Designing a minibinder against ribosomal protein eL31

The target is eL31, a protein of the large ribosomal subunit, from Candidatus Altarchaeales. Its sequence is: MKAEEKQEKPKLERVYTIPLSDVYNQPWSKRARKAARMVREFLQKHTKKEVKIAGDVNSAIWSRGMKHPPRKIRVNVEIKDNIATARLLK

The site centres on an exposed beta strand, flanked by basic side chains and a helix. The starting design is a 68-residue minibinder: DEEFKEIVLEVLEEVLAEKYGEDGIDYVAVEFDSDGNVLAAYAGRLGTPKARTLTAEEIEELLRERLQ

Here is the predicted structure of the unmutated complex.
């Protein structure tokens, strides 16, 4: 009996509130870019997986322009097969 | 399902901010299993030291108090 052969790992979901206010210590021209980097680095650090960022997350970061990234962003992260895929939660 | 996860995250952010103040918590994370059950939550500051960890039991208690 091969009970373990198809028993895939359950996918794990995490929702995060990622604070991005620290980017406002940067020159205004670098804030959104730093915010996007912070999101990726945060997820890499906390999941220790390969991180894929969906377009809606990037859109949320850049939607108010380079100078005014959101001060926090909420993401739903699906962790499956050593890949963490982040999508915008809201 | 995503609505539930958003509510859980929002409630925990509010409760932890009340408990530890505006400057005690930088982030909150909530972990769910594949059935949608809450496994744990983590809250802390972006730089070490370690995040505060909440058990599923603690999280359920907080949610019950808030959502009633």

All structures and outcomes here are computed predictions, and none has been measured.

The binder's first strand pairs with the target's, with backbone hydrogen bonds from binder Val28, Val30 and Phe32 to target Thr17, Val15 and Glu13, respectively. The binder's first helix lies over target Val15 and Arg74. Both chains have a Glu13, and substitutions are always in the binder.

The first mutant changes Leu9 to Gln and Val30 to Ile, and comes out behind the starting design in the prediction. Both original residues rest against target Val15, and Leu9 also meets target Arg74. The mutant has no reliable placement, so neither substitution can be singled out.

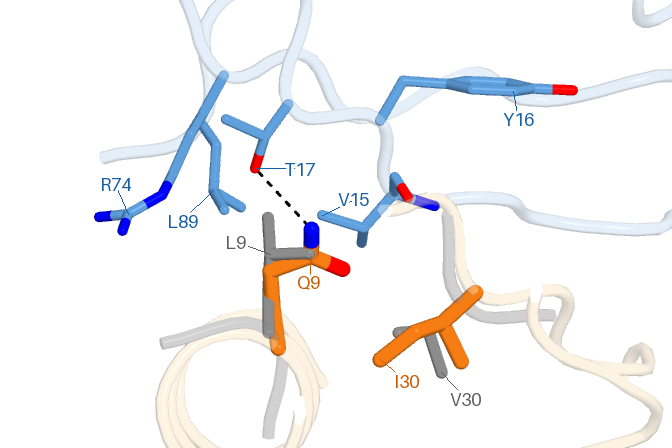
Leu9 to Gln and Val30 to Ile near target Val15 and Arg74, with old side chains gray, new ones orange and target residues blue. The close-ups each come from a single predicted structure, whose polar contacts are dashed; only those that persist from model to model count as bonds in the text.

With Glu6 to Asp, Glu13 to Phe and Asp33 to Asn, predicted affinity is lower. Binder Glu6 originally touches target Leu89 and Lys90, while Asp33 only grazes the target. Binder Glu13 hydrogen bonds to target Thr17 and forms a salt bridge with target Arg74. Phenylalanine can do neither, a plausible cost, though the new binding geometry is uncertain.

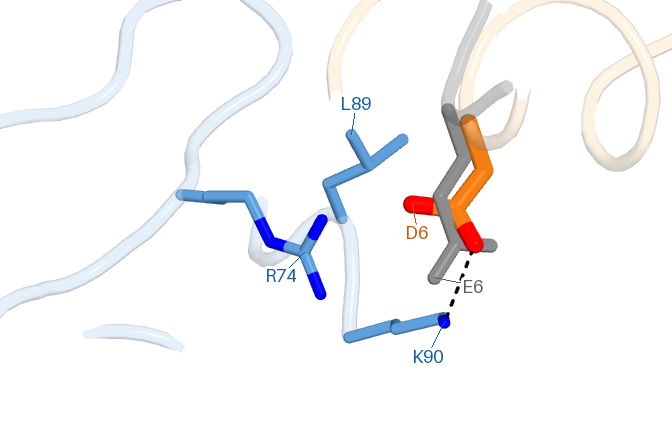
Glu6 to Asp beside target Arg74, Leu89 and Lys90.

Glu13 to Asn, on its own, comes out behind in the prediction. No dependable complex emerges, but asparagine is shorter and neutral, which suggests that glutamate's reach or charge matters near target Thr17 and Arg74.

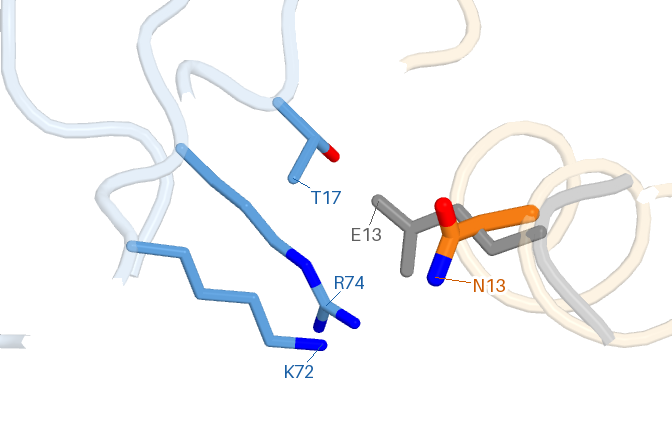
Glu13 to Asn, laid onto the earlier pose, with target Thr17, Lys72 and Arg74.

Changing Glu2 to Asp gives higher predicted affinity. The shorter acid keeps the salt bridge to target Arg87, and adds contact with target Leu89 and a hydrogen bond to the backbone of target Lys90. Binder Lys5 gains a hydrogen bond to target Asn76, and binder Glu6 a salt bridge to target Arg74. A snugger helix seems to outweigh two costs: Lys5 nears the like charge of Arg87, and binder Tyr27 leaves target Pro19. This becomes the best design so far.

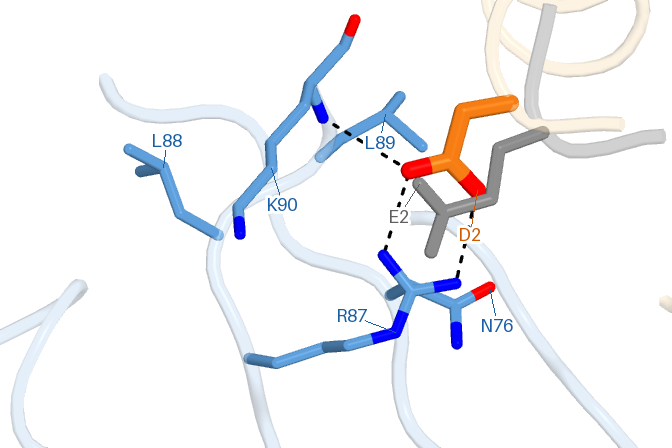
Glu2 to Asp among target Arg87, Leu89 and Lys90.

On that background, Ala29 to Val with Leu46 to Val comes out behind in the prediction. Strand residue 29 now touches target Arg14 as well as Tyr16, but loop residue 46 loses target Phe42, keeping only Pro19. Binder Val30 also stops packing against target Val15.

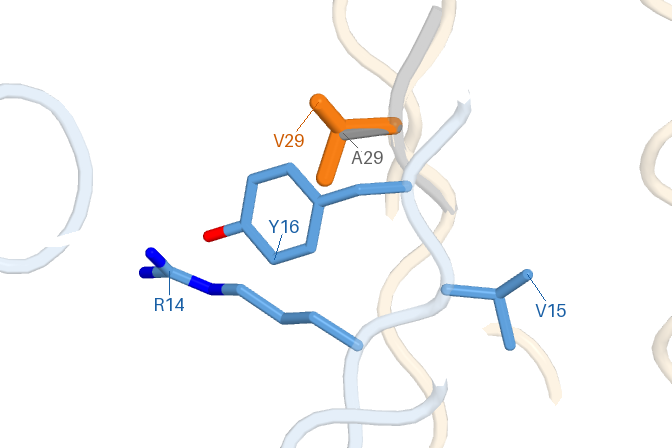
Ala29 to Val next to target Arg14, Val15 and Tyr16.

Leu46 to Val alone leaves predicted affinity about the same, and leucine stays. Here valine still reaches both target Pro19 and Phe42. The previous loss therefore probably involves the bulkier, branched side chain at 29, alone or in combination.

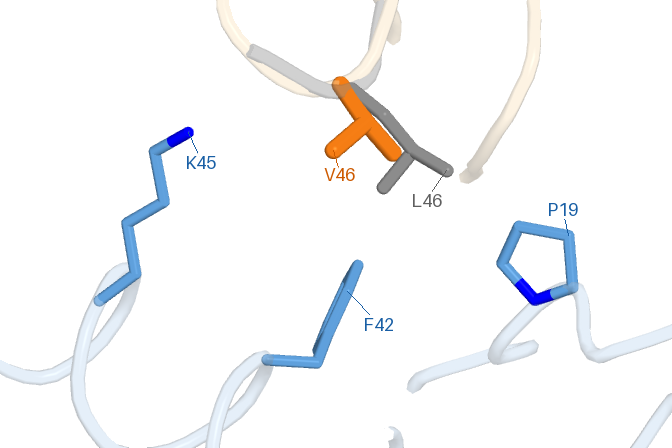
Leu46 to Val with target Pro19, Phe42 and Lys45.

For Glu13 to Arg, predicted affinity is lower. The links to target Thr17 and Arg74 disappear, and the arginine finds no lasting partner. Together with the asparagine result, this suggests that the basic patch prefers an acid opposite it.

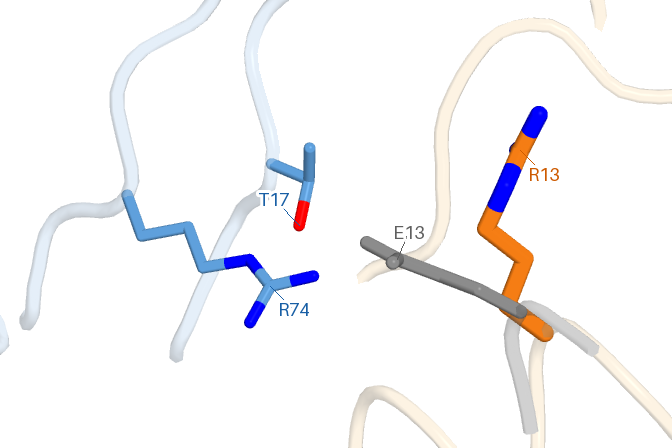
Glu13 to Arg near target Thr17 and Arg74.

The mutant carrying Leu9 to Lys comes out far behind in the prediction. Leucine lies against target Val15 and Arg74, so lysine would probably bring a partly buried positive charge next to another. That is an inference, since the mutant cannot be placed with confidence.

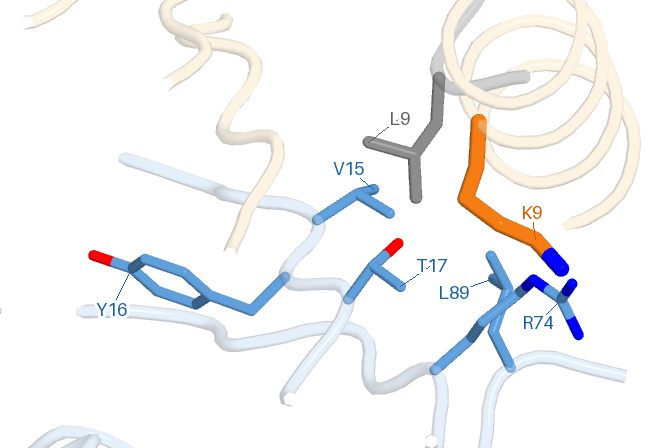
Leu9 to Lys beside target Val15, Thr17 and Arg74.

Combining Asp26 to Tyr with Phe32 to Arg makes predicted affinity much lower. Asp26 only brushes target Pro19, whereas Phe32 pairs with the target strand and covers its Val15. Trading that ring for a charge is the likelier problem, but no trustworthy structure confirms it.

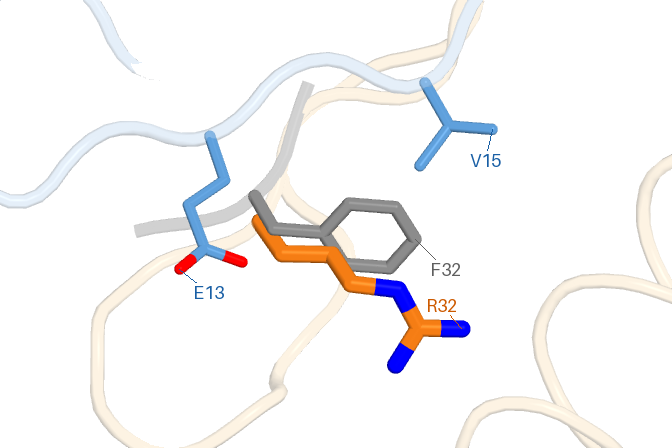
Phe32 to Arg with target Glu13 and Val15.

Asp2 to Glu, Glu31 to Leu and Phe32 to Tyr together come out far behind in the prediction. This undoes the earlier gain at position 2 and removes the acid that pairs with target Arg14. The binding mode is unresolved, and the tyrosine's share cannot be separated.

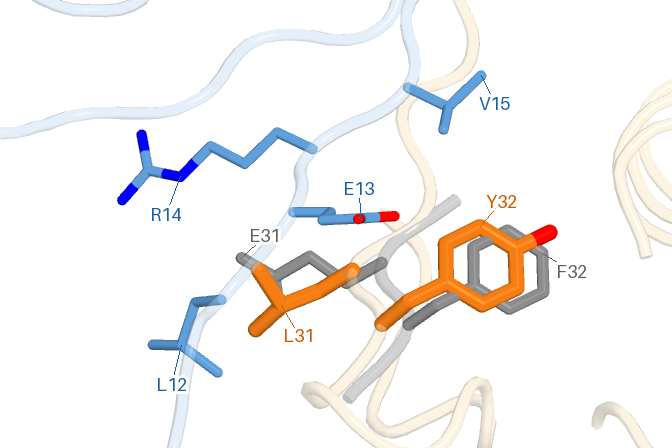
Phe32 to Tyr and Glu31 to Leu along target Leu12 through Val15.

Predicted affinity is much lower with Glu13 to Thr, Ala29 to Gln and Val30 to Asp. The complex is again uncertain, and each substitution is suspect: the first removes the charge facing target Arg74, the second adds bulk at target Tyr16, and the third puts an acid by hydrophobic target Val15.

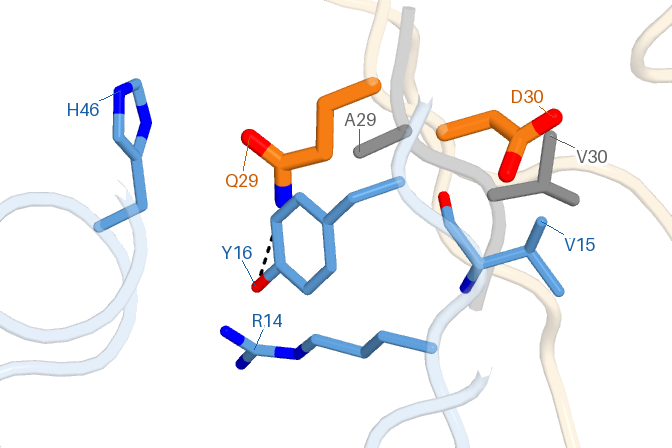
Val30 to Asp and Ala29 to Gln near target Arg14, Val15 and Tyr16.

Leu9 to Gln with Phe32 to Tyr comes out far ahead in the prediction. Glutamine keeps leucine's contacts with target Val15 and Arg74, while its amide hydrogen bonds to the Val15 backbone and to target Thr17. Tyrosine preserves phenylalanine's contacts. Binder Glu13 gains a salt bridge to target Lys72 and binder Lys5 reaches target Leu89, although binder Val30 loses its packing against Val15.

The new hydrogen bonds are an attractive explanation, but neither substitution is tested alone. Both appeared in losing mutants, so their companions or background apparently matter. They join Asp2 in the best design so far.

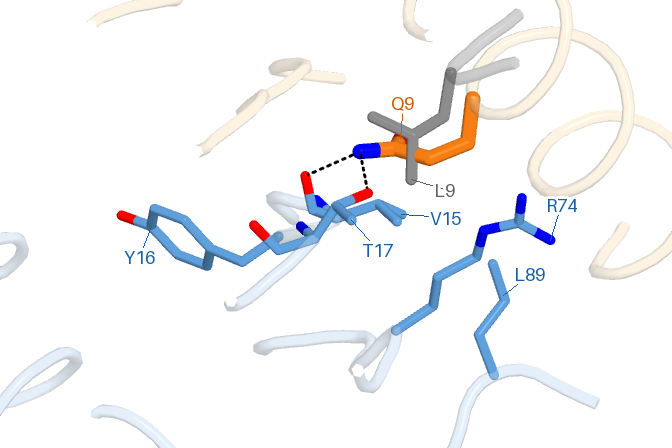
Leu9 to Gln among target Val15, Thr17 and Arg74.

Adding Glu10 to Ile, Asp26 to Asn and Thr48 to Ser gives higher predicted affinity, and all three carry forward. Isoleucine settles against target Arg74, which Glu10 hardly reached, perhaps using the arginine's nonpolar stem. Residue 26 still only skims target Thr17 and Pro19, and loop residue 48 has no persistent contact. Position 10 shows the clearest change, though its contribution is not isolated.

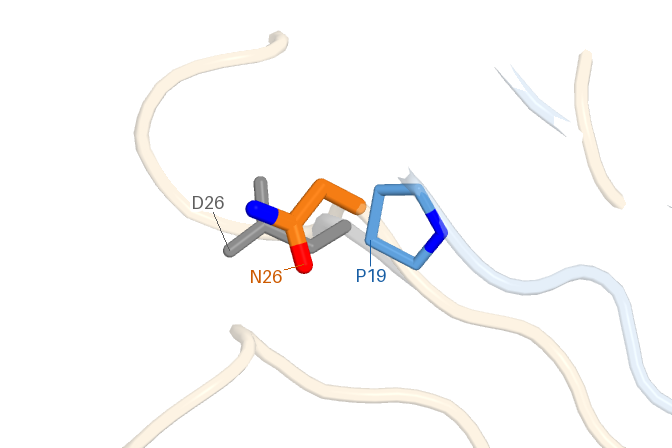
Asp26 to Asn beside target Pro19.

A mutant with Gln9 to Tyr, Glu13 to Gln and Glu31 to Tyr comes out far behind the best design so far in the prediction. It has no well-defined pose. Likely costs are the loss of salt bridges to target Lys72, Arg74 and Arg14, and a large ring replacing the hydrogen-bonding amide at 9.

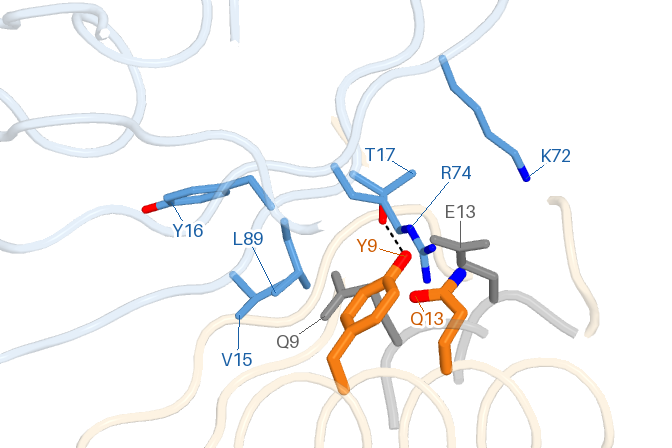
Gln9 to Tyr and Glu13 to Gln with target Val15, Thr17, Lys72 and Arg74.

With Gln9 to Thr, Val28 to Glu and Glu31 to Gln, predicted affinity is much lower. The short threonine touches only target Arg74, losing both hydrogen bonds. Glu28 keeps its backbone pairing and leans on target Thr17, while binder Glu13 loses its hold there and binder Ile10 leaves Arg74. Gln31 trades the salt bridge with target Arg14 for a hydrogen bond. Several losses may be adding up.

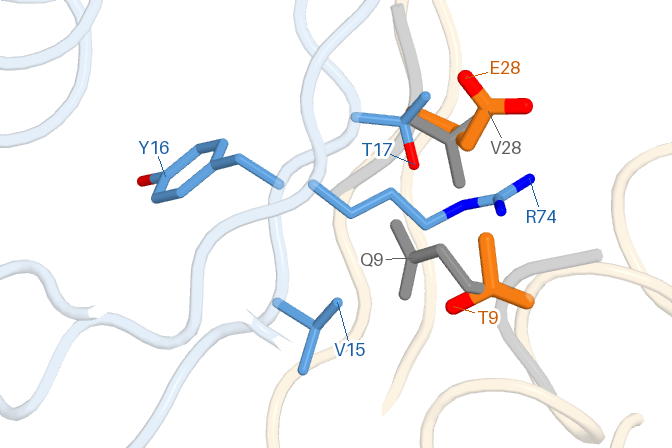
Gln9 to Thr and Val28 to Glu near target Val15, Thr17 and Arg74.

Tyr32 to Trp with Gly47 to Leu comes out far behind in the prediction. Tryptophan keeps the backbone bond to target Glu13 but no longer covers target Val15, and residue 47 loses its faint touch on target Lys45. These small changes do not fully explain so large a drop. The bigger ring may fit poorly, or the loop may need glycine's flexibility.

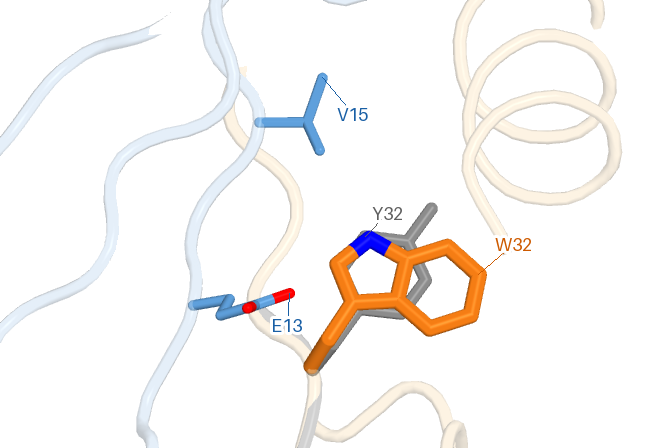
Tyr32 to Trp with target Glu13 and Val15.

The best design overall carries Glu2 to Asp, Leu9 to Gln, Glu10 to Ile, Asp26 to Asn, Phe32 to Tyr and Thr48 to Ser. It comes out far ahead of the start in the prediction, with a confidently modelled interface. Its sequence is: DDEFKEIVQIVLEEVLAEKYGEDGINYVAVEYDSDGNVLAAYAGRLGSPKARTLTAEEIEELLRERLQ

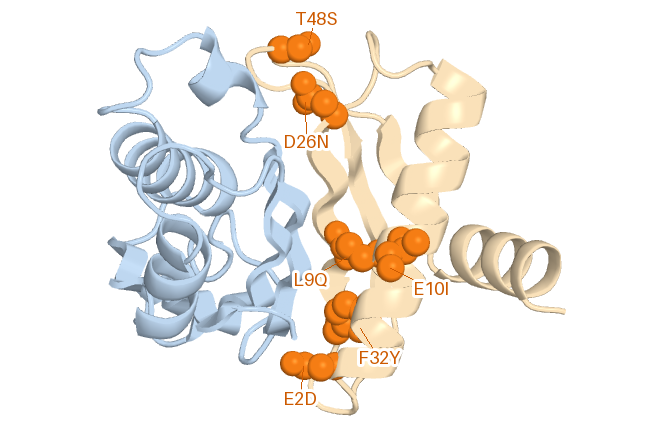
The final complex, with the target pale blue, the binder pale orange and side chains that differ from the start as orange spheres.

The predictions favor a binder that pairs with the target strand through the backbone of positions 28, 30 and 32, and meets the surrounding positive charges with acids: Asp2 for target Arg87, Glu6 for target Arg74, Glu13 for target Lys72 and Arg74, and Glu31 for target Arg14. Single substitutions support the choices at 2 and 13, while the other acids were changed only in combinations. The predictions also favor binder Gln9 together with Tyr32 around target Val15, and possibly nonpolar Ile10 against target Arg74. At binder position 46, either leucine or valine can cover target Pro19 and Phe42.

They argue against a positive charge at binder position 9 or 13, or losing the acid at 13. More tentatively, they disfavor extra bulk at 29, an acid at 28 or 30, a neutral residue at 31, arginine or tryptophan at 32, and leucine in place of Gly47.